# A nanobody against a Shinella MurR/RpiR family transcriptional regulator

Target sequence (possibly one domain of the protein): MEQPRDLAALKSAIASRLIALSDHHHRIARVAFERPEVIAFGTASSVAALFAVSPSTVIRLTKALGFVRFRDFRTLFREHLRRAAAGRRAIL

Starting nanobody (numbered sequentially, not by an antibody scheme): EVQLVESGGGVVQPGGSLRLSCVASRISFSSDFMAWYRQTPGNQRDWLATISKTGLKIYADSVKGRFTVSRDNAKNTVYLQMNSLRPEDTALYYCRDENNEYWGQGTLVTVSS

Backbone model:
Amino acid sequence: MEQPRDLAALKSAIASRLIALSDHHHRIARVAFERPEVIAFGTASSVAALFAVSPSTVIRLTKALGFVRFRDFRTLFREHLRRAAAGRRAIL
Amino acid sequence: EVQLVESGGGVVQPGGSLRLSCVASRISFSSDFMAWYRQTPGNQRDWLATISKTGLKIYADSVKGRFTVSRDNAKNTVYLQMNSLRPEDTALYYCRDENNEYWGQGTLVTVSS
Repeated sequence: MEQPRDLAALKSAIASRLIALSDHHHRIARVAFERPEVIAFGTASSVAALFAVSPSTVIRLTKALGFVRFRDFRTLFREHLRRAAAGRRAIL
Repeated sequence: EVQLVESGGGVVQPGGSLRLSCVASRISFSSDFMAWYRQTPGNQRDWLATISKTGLKIYADSVKGRFTVSRDNAKNTVYLQMNSLRPEDTALYYCRDENNEYWGQGTLVTVSS
């Protein structure tokens, strides 16, 4: 099990070359880090459509990143957004 | 056990406005993320907007600038204000508790001349 625990760990694993990505996979990852909602509230099909790739390409990306299912990959982004929202509103 | 009840759907002309409501059970409304989706026949449900418990609002590109999500935590209600409606916005609209993965029954919006 090499599933990253959070978005920072995933970003670090890519940057340190622990995960080698194709050009298509790099494009998807870049947008995912800039706009986490694309993954958090998407499907393999909706993400594939956005990048003009097949859904199987998106599934291969999620497995290359260490996730068993797209749902597990998506959960990491939902948790990221949840933490960002809590930090922004922590003074309430 | 969560129930989500959408309402406010109807028939409007292009350029019109409509406000949808989603009333949640007490347990569901403790969830951080509540969302709106829509579905046309033969297609998957498309994500439109998400609102966090603390007021963070996130929109799909297709509705950004036209739709506004809001919530009233005291009333356990989430709203979707839809402006500048187009025929392609015709769909069954659902709210969802994203943390517990519960769906409402849907409310139909028809945009036609």

All structures and binding effects described here are computed, not measured.

## The CDR2 and CDR3 loops

Step 1 introduces T54D/E101D, in the nanobody's CDR2 and CDR3, and underperforms the starting design in silico. Neither design can be placed reliably on the target, so there are no contacts to explain the difference. The starting design remains the baseline.

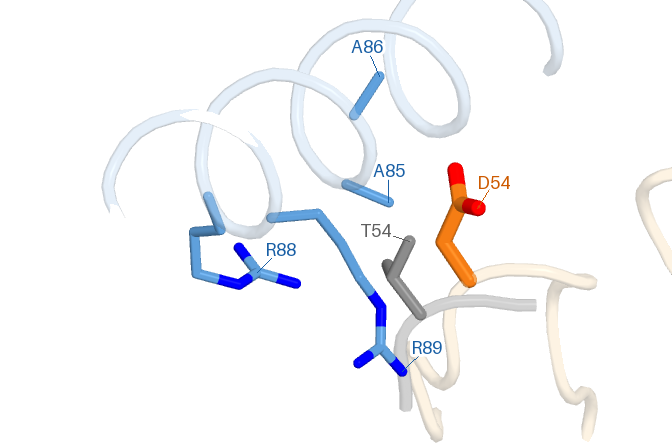
T54D near target A85, A86, R88 and R89, with the old side chain in gray, the new one in orange and target residues in blue. Throughout, dashed lines are the polar contacts of just the one model drawn; the text counts only contacts that most of the models share.

Step 2, I58F in CDR2, comes out ahead in the prediction and becomes the baseline. The nanobody now settles into a defined position, with F58 against target E37 and L81. A broad aromatic ring may anchor it by covering the leucine and the nonpolar stem of the glutamate.

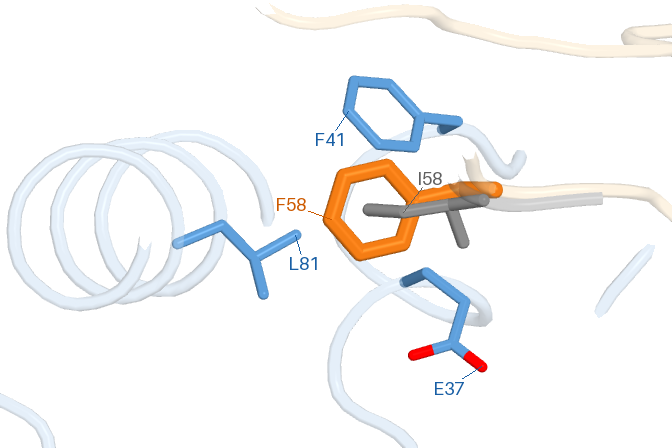
I58F with target E37, F41 and L81.

Step 3 tries S52L, also in CDR2, and is predicted to be harmless but no help. The serine grazes target A85, while leucine also brushes L81 and R82, and binder F33 gains contact with target R78. These additions seem too light to matter, and S52 stays.

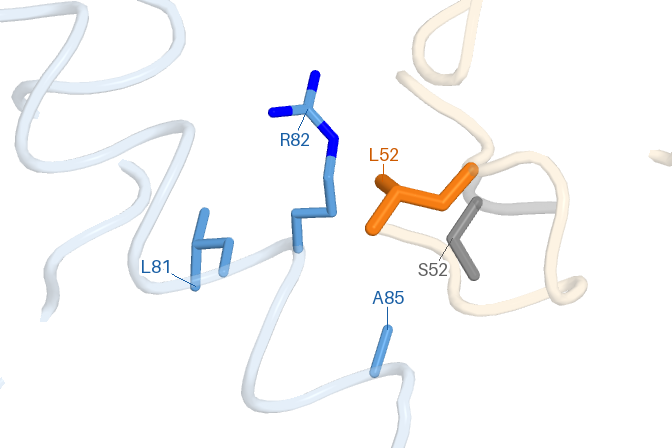
S52L beside target L81, R82 and A85.

In step 4, E98M in CDR3, the modelled interface improves. The swap gives up a salt bridge to target R78 and lays methionine against target F41. In the binder's framework, Y37 gains a hydrogen bond to that phenylalanine's backbone, and W47 meets target E37. Burying the exposed ring appears to be worth more than the charge pair. M98 is carried forward.

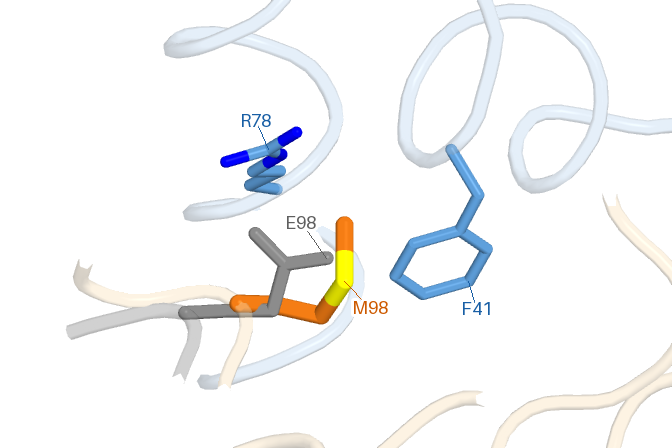
E98M with target F41 and R78.

## Around target F41 and R82

Step 5, F33W in CDR1, is expected to give a weaker binder and is dropped. F33 lies against target F41, L81 and R82, whereas tryptophan misses L81. Binder M98 picks up target R78, but binder L56 loses target R88. The larger ring probably fits less well and shifts its neighbors.

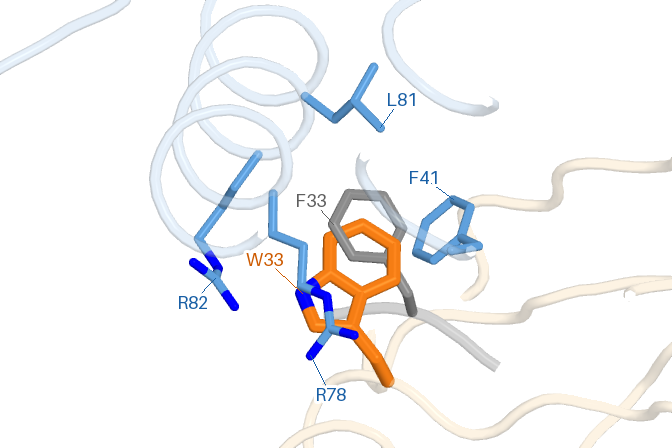
F33W among target F41, R78, L81 and R82.

Step 6 combines T50V/K53D in CDR2 and outperforms the baseline in silico. Valine keeps threonine's contact with target F41 while replacing a hydroxyl with a methyl. K53 has no lasting partner, but D53 forms a salt bridge with target R89, suiting this arginine-rich helix. Binder T54 gains a backbone hydrogen bond to target R88 and binder L56 reaches target A84, although M98 loosens from target F41. Both swaps are kept, and their separate shares are unknown.

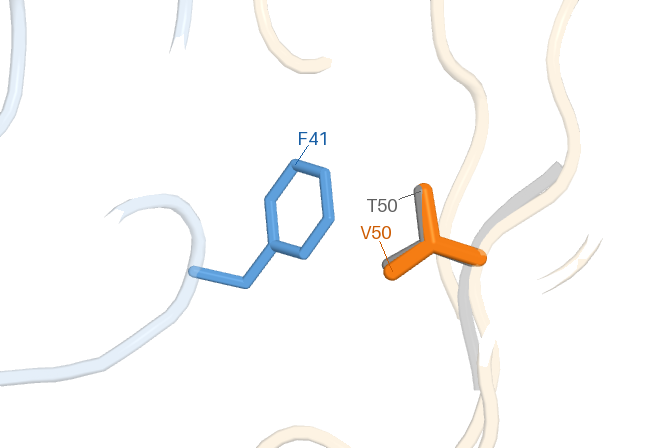
T50V next to target F41.

With step 7, D32A/G55A in CDR1 and CDR2, the modelled interface deteriorates. D32 rests against target R82 and forms a salt bridge with it, and alanine does neither. Position 55 only skims target R88 before and after. Binder F33 also loses target F41 and L81, and binder L56 loses target A84. The missing charge pair is a plausible cause, though G55A may contribute. Neither swap is kept.

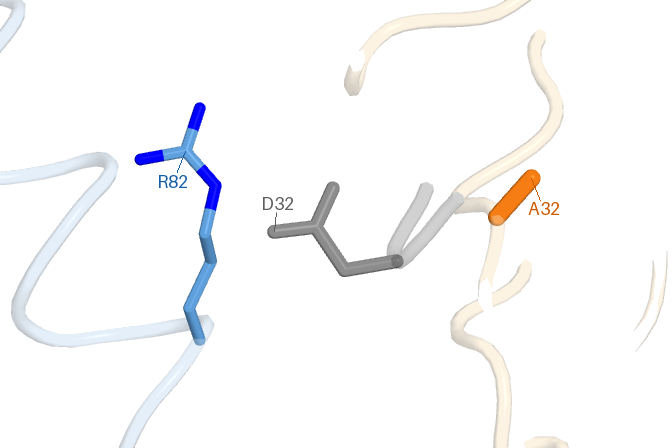
D32A with target R82.

Step 8, M98I/N99L in CDR3, is expected to give a stronger binder, and the pair joins the baseline. M98 has only glancing contact with target F41 and R78, while isoleucine sits firmly against them. L99 gives up asparagine's hydrogen bond to target R82 and merely brushes it. Tighter packing by the branched isoleucine could explain the gain, but the swaps are not tested apart.

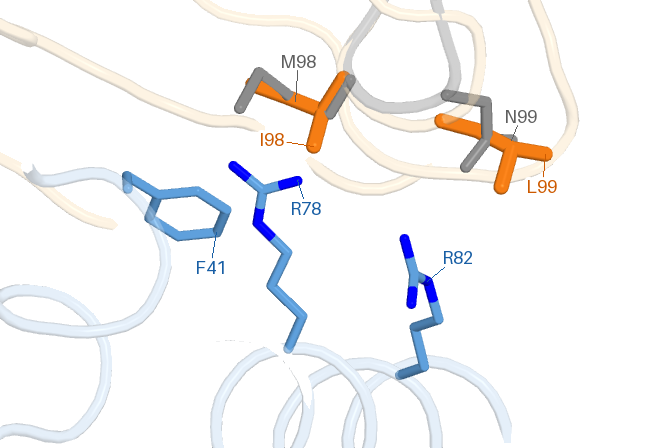
M98I/N99L with target F41, R78 and R82.

Step 9 makes F58R/L99F and falls far behind in the prediction. In the baseline, F58 covers target E37, F41 and L81, and L99 lightly meets target R82. The variant has no dependable placement and is discarded. A charged side chain is probably a poor substitute on that largely nonpolar patch, although the bulkier F99 could also interfere.

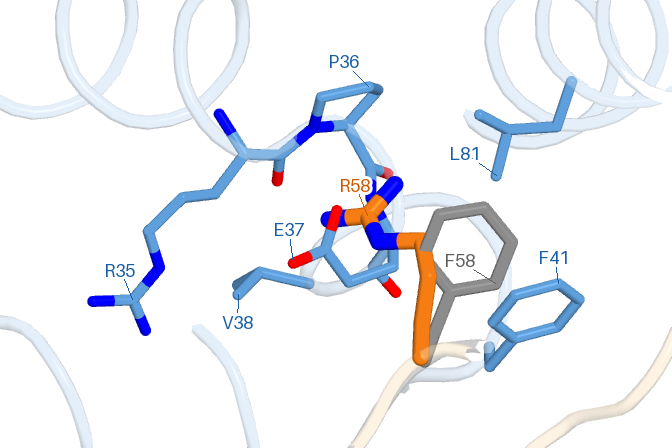
F58R laid onto the earlier design's pose, with target R35, P36, E37, V38, F41 and L81.

## Along the target helix from R78 to R89

Step 10, F33M/T54I, is predicted to be very harmful and is not kept. Methionine holds target F41 and L81 but loses R82. T54 lies against target A85, R89 and L92, hydrogen-bonds to the A85 backbone, and uses its own backbone to bond with R88. Isoleucine contacts A85, R88 and R89 but loses L92 and the hydrogen bonds, while binder L56 leaves target A84. Either swap could be responsible, with threonine's missing hydroxyl a likely factor.

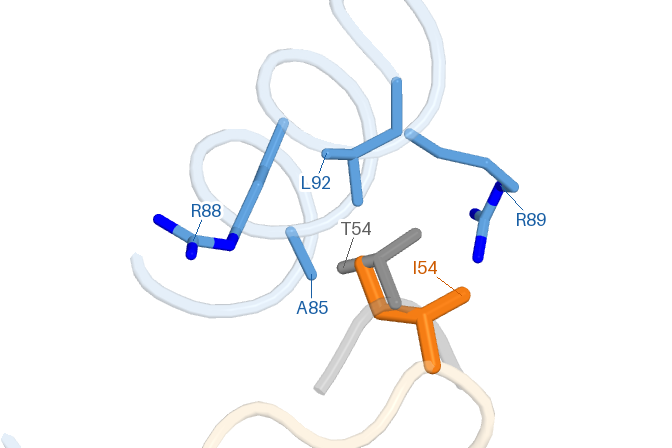
T54I with target A85, R88, R89 and L92.

Step 11, D32W, underperforms the baseline by a wide margin in silico. Tryptophan lies against target E79 and R82 but cannot form the salt bridge, and binder L56 again loses target A84. An unfavorable approach between binder R96 and target R78 disappears, yet neither this nor the added surface seems to compensate. D32 stays.

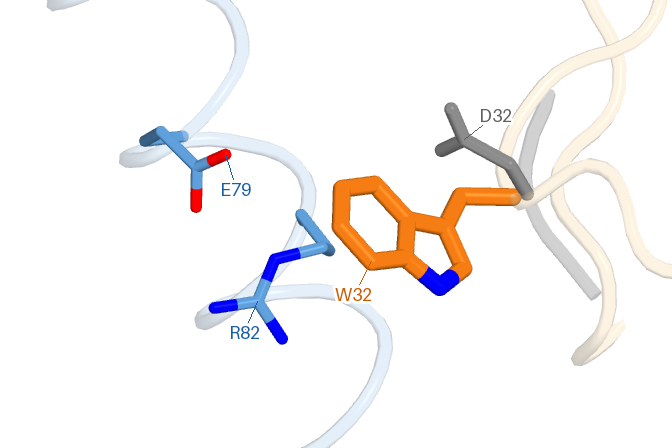
D32W beside target E79 and R82.

For step 12, V50A, the prediction is a weaker binder. Alanine still contacts target F41, so the partner is unchanged. Its lone methyl presumably fills the space beside the ring less completely, and valine is retained.

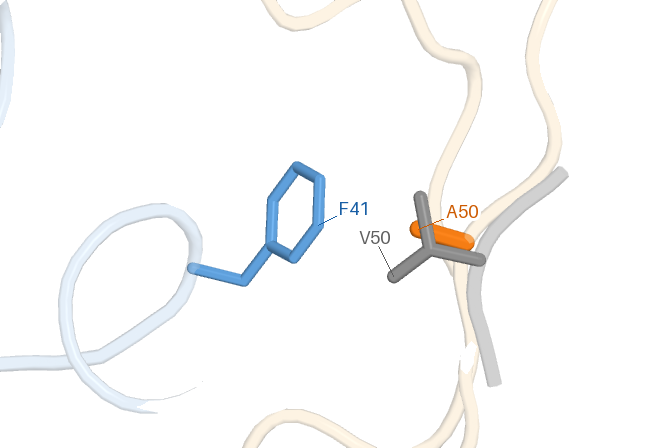
V50A next to target F41.

Step 13, S52Y, comes out far behind in the prediction and is dropped. Serine only grazes target A85, but with tyrosine the nanobody no longer takes up a reliable position. Since leucine was tolerated in an earlier baseline, the site may have room for a medium side chain but not a rigid ring.

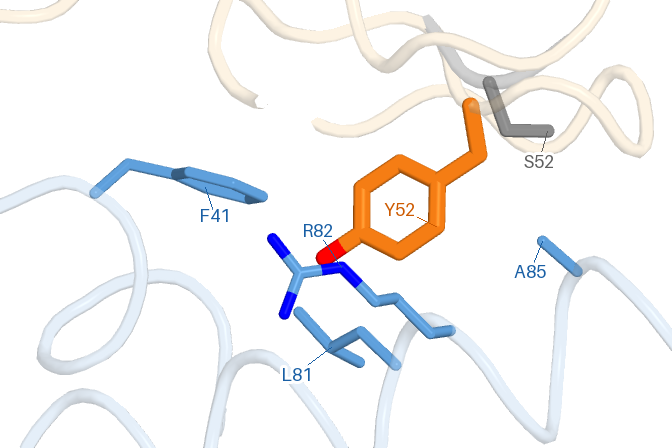
S52Y laid onto the earlier design's pose, with target F41, L81, R82 and A85.

In step 14, D32E, the modelled interface deteriorates sharply. Glutamate keeps the packing and salt bridge with target R82 and even adds a bridge to target R89, so the contacts do not explain the result. The longer side chain may disturb the local geometry. The baseline keeps aspartate.

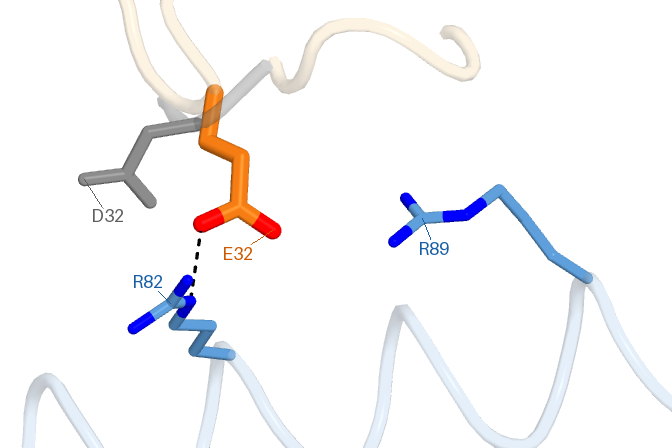
D32E with target R82 and R89.

Step 15 pairs S31Y in CDR1 with S52W in CDR2, and is expected to give a much weaker binder. S31 has no consistent partner and S52 only brushes target A85, yet the variant cannot be placed with confidence. Crowding at position 52 would agree with the tyrosine result, though S31Y is never tested alone. Both serines remain.

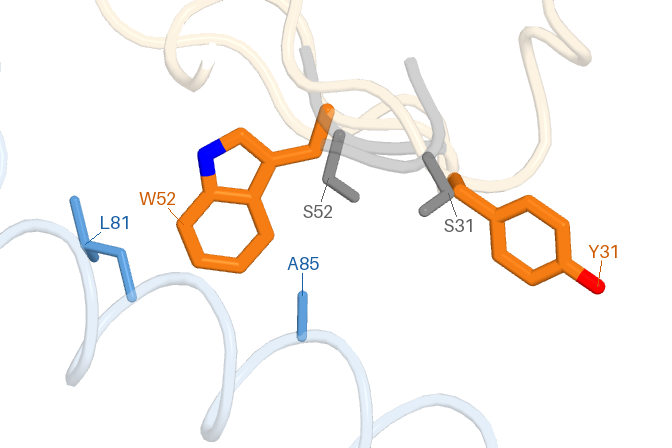
S31Y/S52W with target L81 and A85.

Step 16, T54W/F58Y, heavily underperforms in silico and is set aside. W54 retains only target R89, losing threonine's hydrogen bonds and its contact with A85 and L92. Binder L56 loses target A84 as well. Y58 keeps phenylalanine's partners, target E37, F41 and L81. This points toward position 54, without ruling out a cost from the tyrosine hydroxyl.

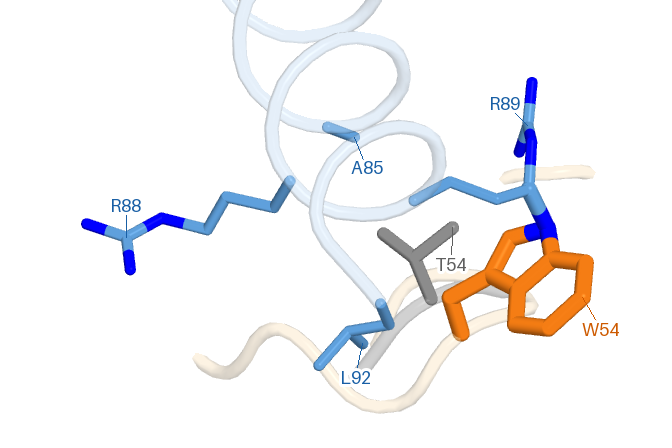
T54W with target A85, R88, R89 and L92.

Step 17, D32N, is predicted to be strongly harmful and is not adopted. Asparagine is close to aspartate in size but neutral: the salt bridge goes, only a faint contact with target R82 remains, and binder L56 loses target A84. Together with the other swaps here, this suggests that both charge and length matter.

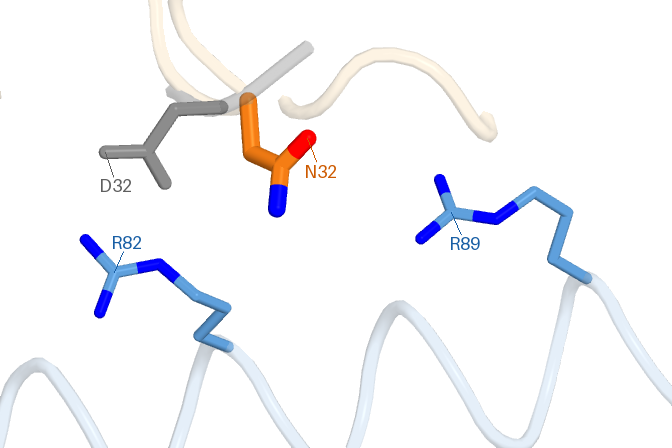
D32N with target R82 and R89.

## The whole interface

The best design is the baseline from step 8, which differs from the start by T50V/K53D/I58F/E98I/N99L. It comes out far ahead of the starting design in the prediction, with moderate confidence in the modelled interface.

Final sequence: EVQLVESGGGVVQPGGSLRLSCVASRISFSSDFMAWYRQTPGNQRDWLAVISDTGLKFYADSVKGRFTVSRDNAKNTVYLQMNSLRPEDTALYYCRDILNEYWGQGTLVTVSS

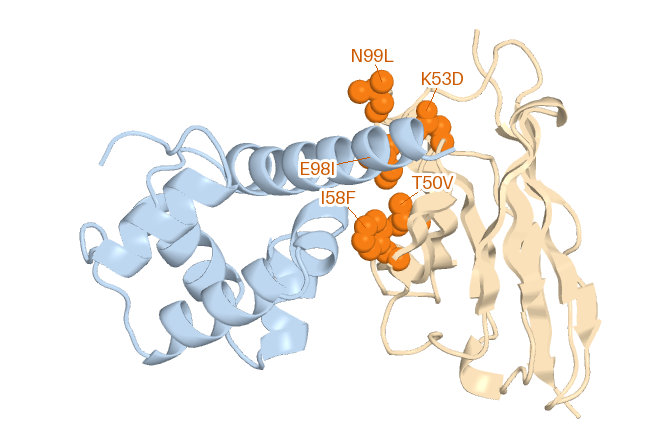
The final complex, with the target in pale blue, the binder in pale orange and side chains that differ from the start as orange spheres.

## What this target wants from a binder

The predictions favor nonpolar cover for target F41 and nearby L81. On the binder, that means phenylalanine at 33 and 58, valine at 50 and an aliphatic residue such as isoleucine at 98, supported by framework W47. Framework Y37 hydrogen-bonds to the backbone of target F41. Binder Q44 hydrogen-bonds to target T43 and binder D61 pairs with target R35, though none of these framework positions is varied.

Along the target's arginine-rich helix, the predictions favor aspartate at binder position 32 facing R82, and the best design has another at 53 facing R89. Binder T54 supplies a compact, hydrogen-bonding fit near target A85 and R88, with binder L56 lying alongside on A84, A85 and R88.

The predictions argue against replacing binder D32, even with glutamate or asparagine, and against aromatic rings at 52, tryptophan at 33 or alanine at 50. Losing T54 and putting arginine at 58 also look unfavorable, although these appear only in paired swaps. Extra bulk or an extra salt bridge is no guarantee of a better predicted binder on this surface.